# Tuning a minibinder against a TROVE domain-containing protein

The surface this binder covers is a mostly helical patch on a TROVE domain-containing protein from Chitinophagaceae. Methionines, a leucine, a tyrosine and a histidine lie among acidic side chains, with a short loop at one edge.

Target sequence: MSLSGNKKKVDVIDKVLEACYQYNKDALFVMSLMHQYEERGSLSKKQLEGLVAKARKVPDMPVGWLAAVEAIILKMPTRDKTPIDLNKQTVTDPYEKWANQCKAILQRYPGHKRVVYFDDLLQQHKPFSSIEQQELEKFYKLLIEQKK

Starting 63-residue binder: SPPSRAEYRRAFDRFIRYYARRPPTPENAEMLRLAREAREAVDRGHRRFYRRVYDYLMRLLRR

A model of the two together, with the target as the first chain:
């Protein structure tokens, strides 16, 4: 039963971003947030606060969407990472991320031939294709994050 | 038909060259940063982003 009808988890951030963009397609701040959200799947608390400020000026913005984003902001922690000094803020090089993922997988599954191949590419500083990046992230999610 | 990925790449190279020669006002500097970011997005295949930036710069320059 493929029920996309658990009413598709509503991505209210995406909806607010799109509504702001449609209201003002010259809004560079909104375009920048859309780009980051598409790339990372998340926005910072400060970015969401800025988005809400813009969204309040959009006449047809559904009140429920705005309230939902505001609720997300309220639940965002002032995390250890946020009050941690800037020296601990990681600017993640994609190769460093992929190397750490390969290392974690291979520590538990040293015979995993596909991840060994990815590790070899990284050691040779060869580029990952988009498909290879997606594969590595899928393996990491399944083998490391979903481990029970 | 919409521009090809290579045509977007060339367009952003032209935008970069154009703004790099302009006086370094805050507005021109921001457009230069935007054009460079979009140029990188072409190489990464972030199609929705670089198409939005292309449309914006074309409207701004009326070209």
């Amino acid at each position: 039963m493929s029920l996309s009808g658990n009413k598709k988890k509503v991505d209210v951030i995406d909806k607010v971003l799109e509504a702001c963009y449609q209201y003002n397609k010259d809004a560079l701040f909104v375009m920048s947030l859309m780009h980051q959200y598409e790339e990372r799947g998340s926005l910072s608390k400060k970015q969401l606060e800025g988005l809400v400020a813009k969204a309040r000026k959009v006449p047809d913005m559904p009140v429920g969407w705005l309230a939902a984003v505001e609720a997300i902001i309220l639940k965002m922690p002032t995390r250890d990472k946020t009050p941690i000094d800037l020296n601990k803020q990681t600017v993640t090089d994609p190769y460093e991320k992929w190397a750490n993922q390969c290392k974690a997988i291979l520590q538990r599954y040293p015979g995993h031939k596909r991840v060994v191949y990815f590790d070899d590419l990284l050691q040779q500083h060869k580029p990952f294709s988009s498909i290879e990046q997606q594969e590595l992230e899928k393996f990491y999610k399944l083998l490391i994050e979903q481990k029970k | 038909s919409p521009p090809s990925r290579a045509e977007y790449r060339r367009a952003f190279d032209r935008f970069i060259r154009y703004y790099a020669r302009r006086p370094p006002t805050p507005e021109n500097a921001e457009m230069l940063r935007l054009a460079r970011e979009a140029r990188e997005a072409v190489d990464r295949g972030h199609r929705r982003f670089y198409r939005r930036v292309y449309d914006y710069l074309m409207r701004l320059l009326r070209r």

In the starting model, binder R44, at the end of helix 2, paired with target E39, and H46 in the following loop lay against target H35 and E39. Helix 3 supplied the rest through R48, F49, R52, Y56 and R59, reaching as far as the target's K25 and D26.

All structures here were predicted, and each effect reflects a computed interface score, not a measurement. Each variant was compared with its parent, the best design up to that point.

## Helix 3 and the loop leading into it

F49K+R52D scored below the starting design. In helix 3, F49 had rested on target H35, while R52 lay across target Y21, M31 and M34 and formed a salt bridge with E38. The variant could not be placed with confidence. Losing a ring and bringing an acid toward an acidic surface could both be costly, but their effects were not separated.

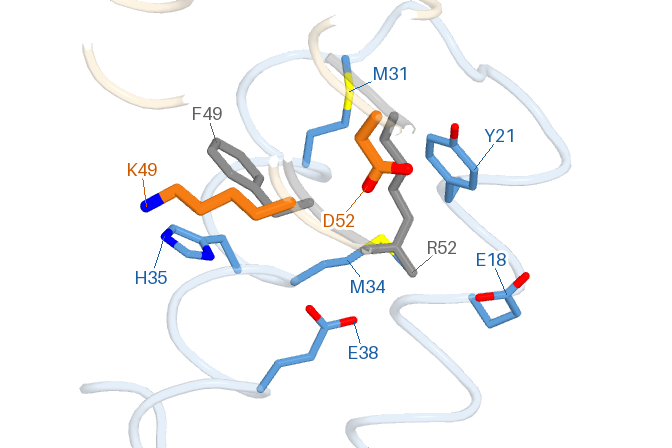
F49K+R52D laid onto the parent's pose near target Y21, M31, M34, H35 and E38, with old side chains gray, new ones orange and target residues blue. These views use one predicted model apiece and draw its polar contacts as dashes; some don't hold up in repeat predictions, and the text doesn't count them.

With R44K+H46L, predicted affinity was higher. Lysine kept the salt bridge from helix 2 to target E39, and the loop leucine lay against target E38 and E39, where histidine had touched H35 and E39. The binder shifted, and its R47 and R48 gained backbone hydrogen bonds to E38. An acid is well suited to capping the exposed amides at the start of a helix, which may explain the gain. This pair became the parent.

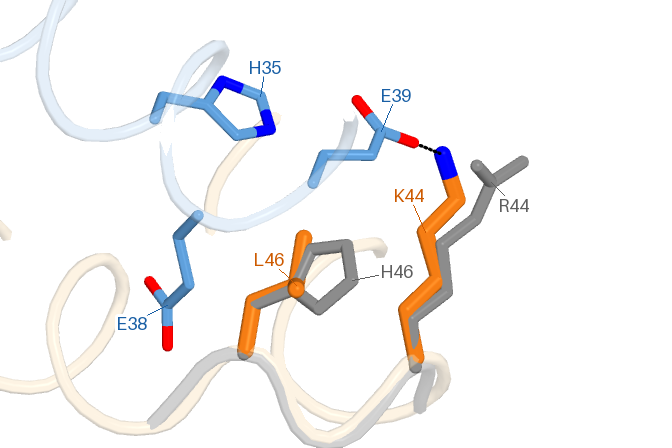
R44K+H46L near target H35, E38 and E39, with the old binder laid onto the new pose.

R47A, at the start of helix 3, left the score essentially unchanged and was not kept. The pose moved, but the hydrogen bond to target E38 survived, as expected for a backbone contact.

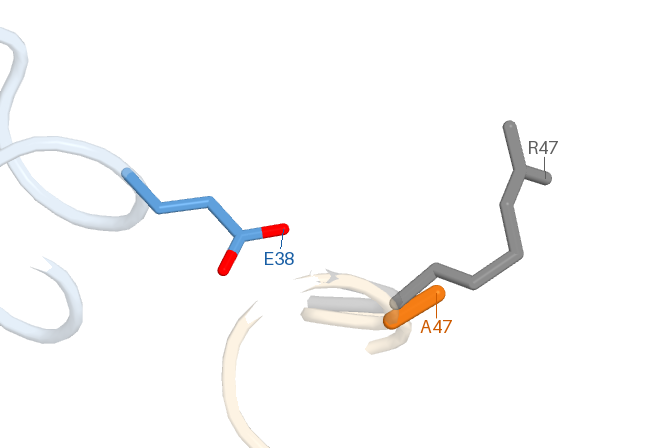
R47A beside target E38.

F49L was predicted to impair binding severely. Phenylalanine had packed against target H35 and made a backbone hydrogen bond to E38, whereas leucine yielded no reliable pose. Hydrophobicity alone seemed insufficient, perhaps because a flat ring fits the histidine better.

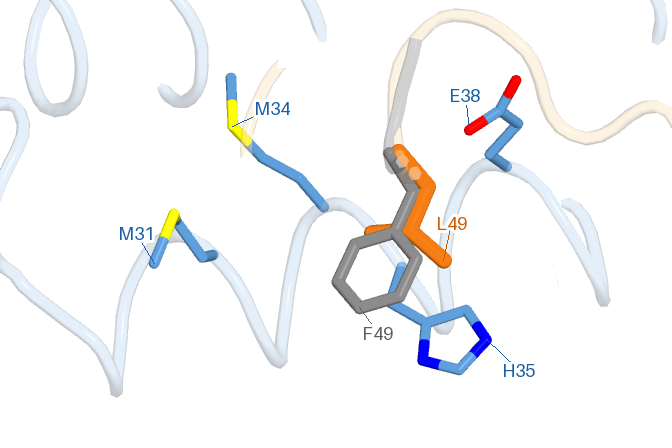
F49L laid onto the parent's pose near target M31, M34, H35 and E38.

The modelled interface improved greatly with R52I. In this parent, the arginine bridged to target E18 and touched Y21 and M34. Isoleucine gave up the salt bridge and, in a shifted pose, covered Y21, M34 and also M31, while binder R48 moved its packing from target E38 to M34. A compact nonpolar side chain probably suits this greasy patch better than a long charged one. R52I was carried forward.

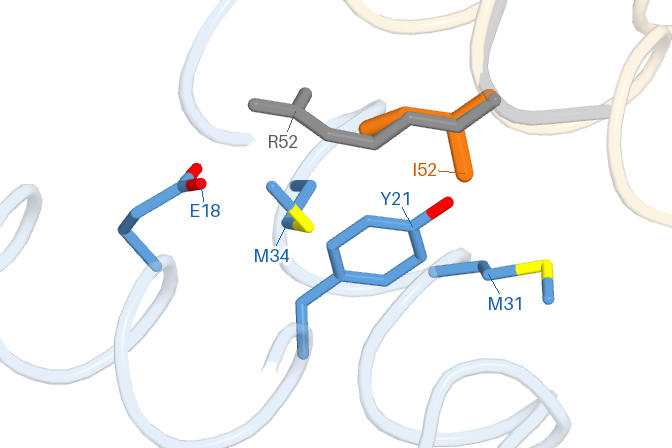
R52I among target E18, Y21, M31 and M34.

R47K+F49Y scored far below the new parent. Both positions kept their backbone bonds to target E38, and tyrosine met target M31 and H35 just as phenylalanine now did. Elsewhere, the binder's helix 2 gained contacts, but its R48 left target M34, Y56 left D26, and R59 lost its hydrogen bond to the K25 backbone. The added hydroxyl may have disturbed the seating of helix 3, though neither mutation was tried alone.

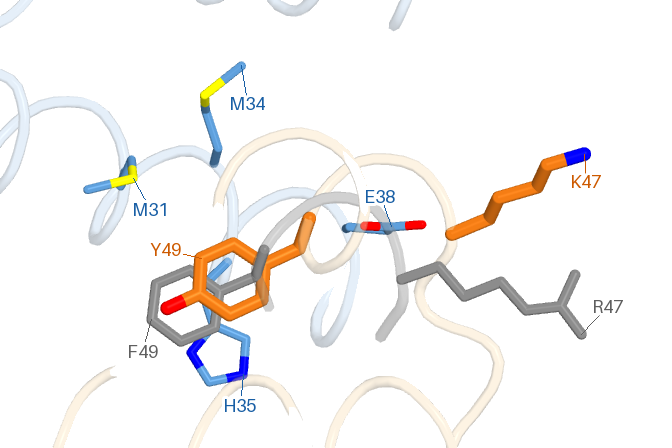
R47K+F49Y near target M31, M34, H35 and E38.

## Around the target's H35, E38 and E39

L46H, restoring the original loop residue, made predicted affinity much lower. Histidine touched target E38 and E39 as leucine had, although the distant salt bridge between binder R63 and target D26 disappeared. The local contacts do not explain the drop, but it suggests that leucine contributed to the earlier gain from R44K+H46L.

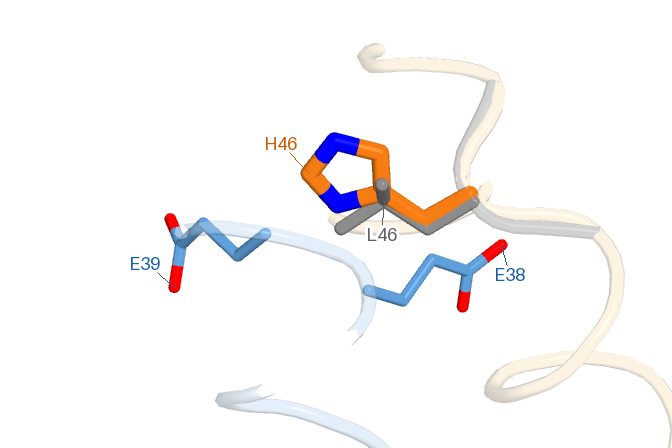
L46H beside target E38 and E39, with the old binder laid onto the new pose.

F49Q was far inferior by the score. With a polar amide replacing the helix 3 ring that had covered target M31 and H35, no dependable binding arrangement emerged. Like leucine, glutamine presumably could not reproduce that broad, flat contact.

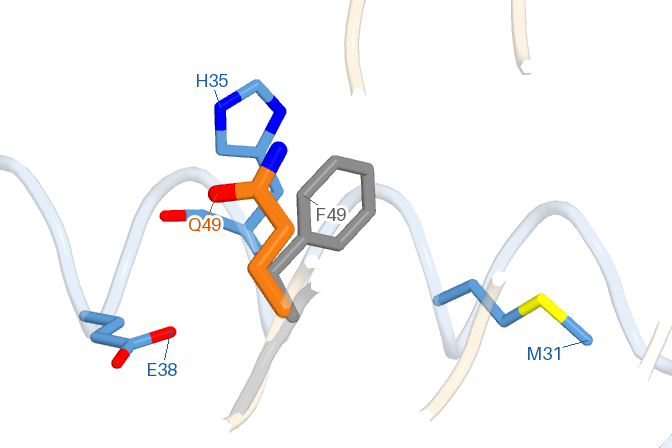
F49Q laid onto the parent's pose near target M31, H35 and E38.

The modelled interface deteriorated sharply with L46K. Despite its positive charge, lysine formed no salt bridge with the neighbouring acids. It kept leucine's packing on target E38 but lost E39, and binder R63 again parted from target D26.

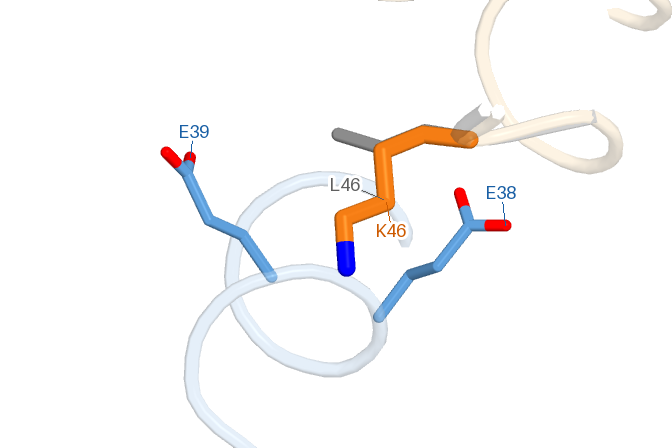
L46K beside target E38 and E39, with the old binder laid onto the new pose.

L46R was predicted to weaken binding greatly. Arginine packed on target E38 and replaced leucine's packing on E39 with a salt bridge, while the pose shifted. Together, the variants at this position suggest that a nonpolar fit against the glutamates' carbon chains mattered more than matching their charge.

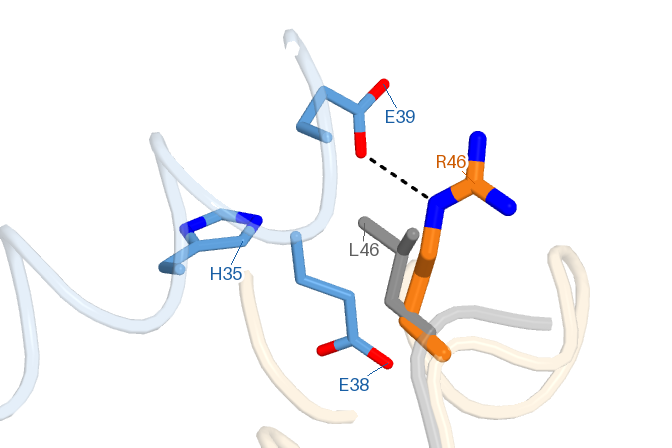
L46R near target H35, E38 and E39.

## From the methionine patch to the target's loop

I52F, in the middle of helix 3, scored well below the parent, by a wide margin. The ring kept target Y21 and M34, reached E18 and came with a backbone hydrogen bond involving Y21, but lost isoleucine's contact with M31. Despite other new contacts, binder R48, Y56 and R59 lost theirs with target M34, D26 and K25, respectively. Phenylalanine may be too bulky to let the helix lie flat.

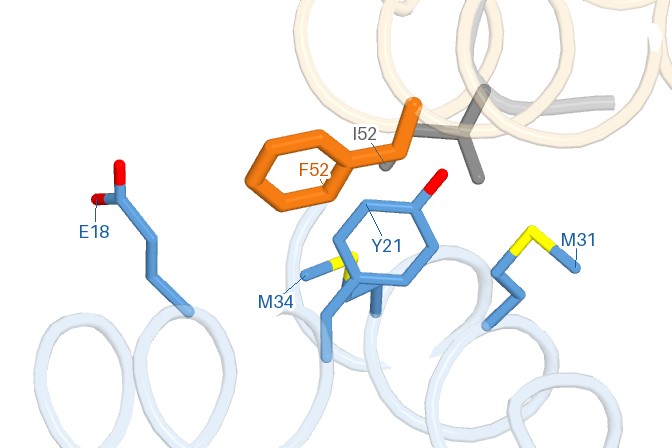
I52F among target E18, Y21, M31 and M34.

For R48F+I52L, predicted affinity was far lower. Binder R48 had bridged to target D14 and E18 and packed on M34. Phenylalanine lost these contacts and leaned on E38, keeping the backbone bond there. Leucine at 52 held target Y21 and M34 but missed M31, and binder R63 lost target D26. Either the missing charge or the altered branching could be responsible.

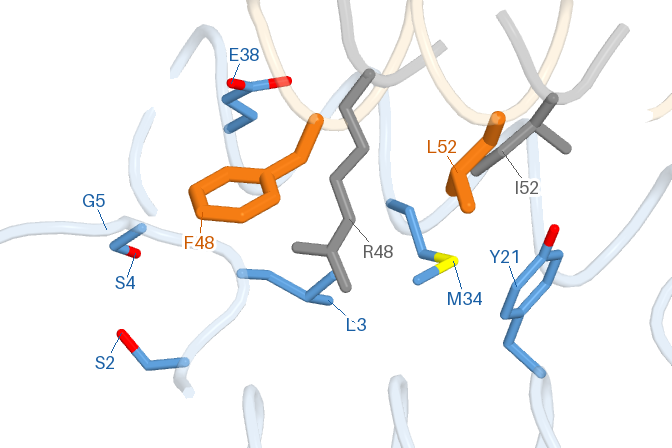
R48F+I52L near target Y21, M34, E38 and the N-terminal S2 to G5.

Y56D was predicted to impair binding heavily. Farther along helix 3, tyrosine had spread over target D26, L28 and M31. Aspartate removed that packing and put a negative charge beside D26, where repulsion is likely. The binder shifted toward contacts through helix 2, while its R48 lost target M34, R59 lost its bond to K25, and R63 lost D26.

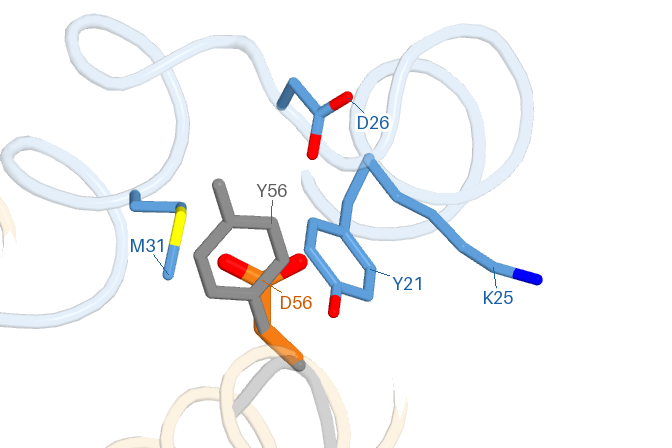
Y56D near target Y21, K25, D26 and M31, with the old binder laid onto the new pose.

## The binder's N-terminus and the rim of the interface

P3L was superior by the score and became the parent. Neither proline nor leucine, in the binder's N-terminal loop, touched the target consistently. Binder E37 in helix 2 gained packing against target H35, but the contacts do not reveal how the mutation helped.

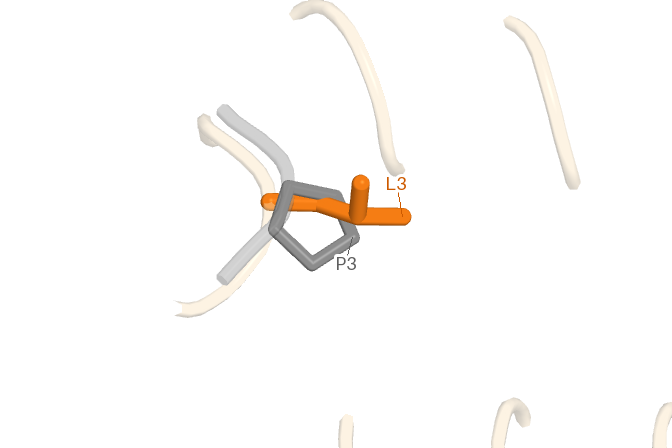
P3L, with no target residue close enough to be drawn.

R48Y lowered predicted affinity. Near the start of helix 3, arginine had paired with target E18 and packed on M34. Tyrosine kept the backbone bond to target E38 and rested against that residue, but replaced neither side-chain contact.

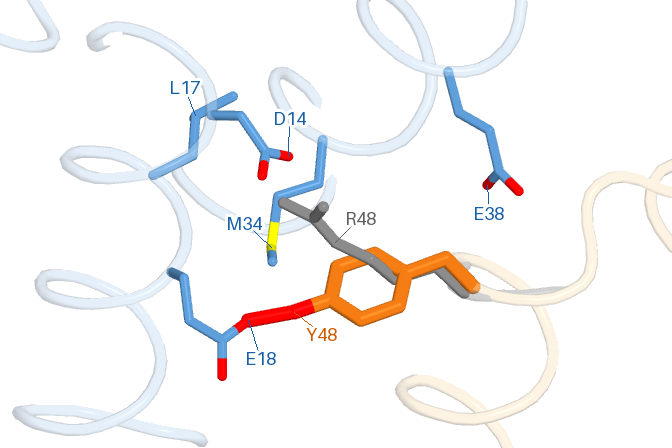
R48Y near target D14, L17, E18, M34 and E38.

R48A scored below the parent. Only the backbone bond to target E38 remained, with the E18 salt bridge and M34 packing gone. Since both a large and a small neutral replacement fell short, arginine's combination of reach and charge probably mattered.

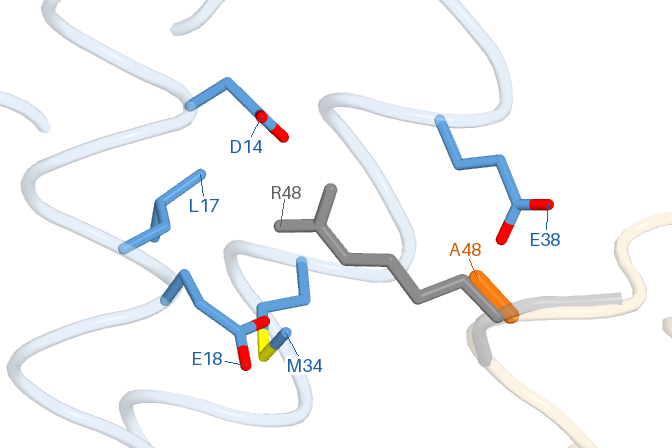
R48A near target D14, L17, E18, M34 and E38.

With E37D+R47W, the modelled interface deteriorated. The shorter aspartate in helix 2 no longer held glutamate's contact with target H35, while tryptophan preserved the backbone bond to target E38 and added no contact. The lost reach is a plausible cause, but the tryptophan cannot be ruled out.

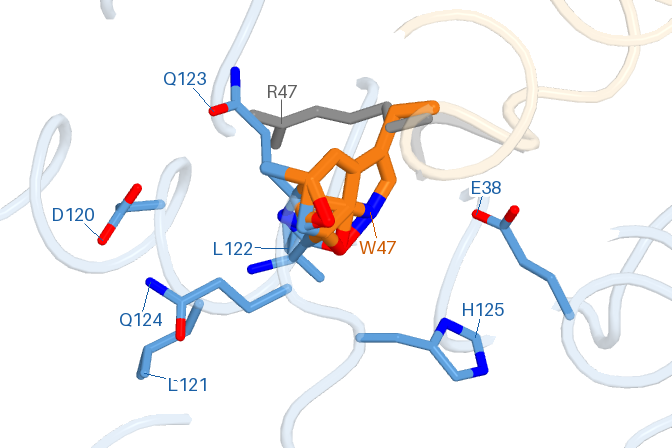
R47W from E37D+R47W near target E38 and D120 to H125, with the old binder laid onto the new pose.

G45A was far inferior by the score. The loop glycine had only grazed target E38, yet alanine left the binder without a credible pose. The contacts say little about why. Glycine may permit a backbone turn that positions L46 and helix 3, or there may be no room for a methyl group.

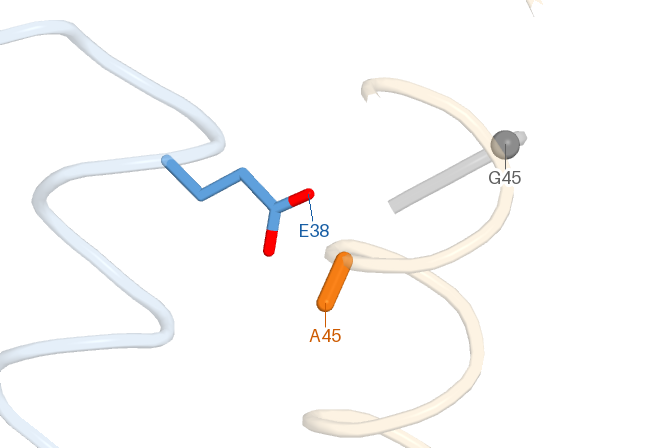
G45A laid onto the parent's pose beside target E38.

## What this surface asks of a binder

The best design combined P3L, R44K, H46L and R52I. It scored far above the start, and its interface was predicted with confidence.

Final sequence: SPLSRAEYRRAFDRFIRYYARRPPTPENAEMLRLAREAREAVDKGLRRFYRIVYDYLMRLLRR

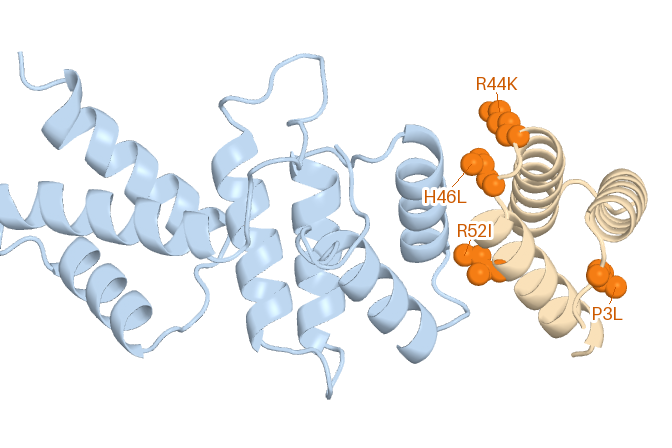
The final complex, with the target pale blue, the binder pale orange and side chains that differ from the start as orange spheres.

The predictions favor a closely fitted hydrophobic centre on helix 3: phenylalanine at 49 against target M31 and H35, isoleucine at 52 across target Y21, M31 and M34, and tyrosine at 56 over target D26, L28 and M31. In the preceding loop they favor glycine at 45 and leucine at 46, next to where target E38 bonds to the backbone of binder residues 47 to 49. Position 47 tolerated alanine, and leucine at 3 was favored for unclear reasons.

Positive charge fitted at the rim. Binder R48 paired with target E18 and was preferred to neutral replacements. Binder K44 paired with target E39 and R59 with D26, although their individual value was not tested.

The predictions argue against non-aromatic residues at 49, a bulky ring or arginine at 52, an acid at 56, alanine at 45, and histidine or positive charge at 46. Even on this acidic surface, the models preferred a snug nonpolar fit to a salt bridge at both 46 and 52.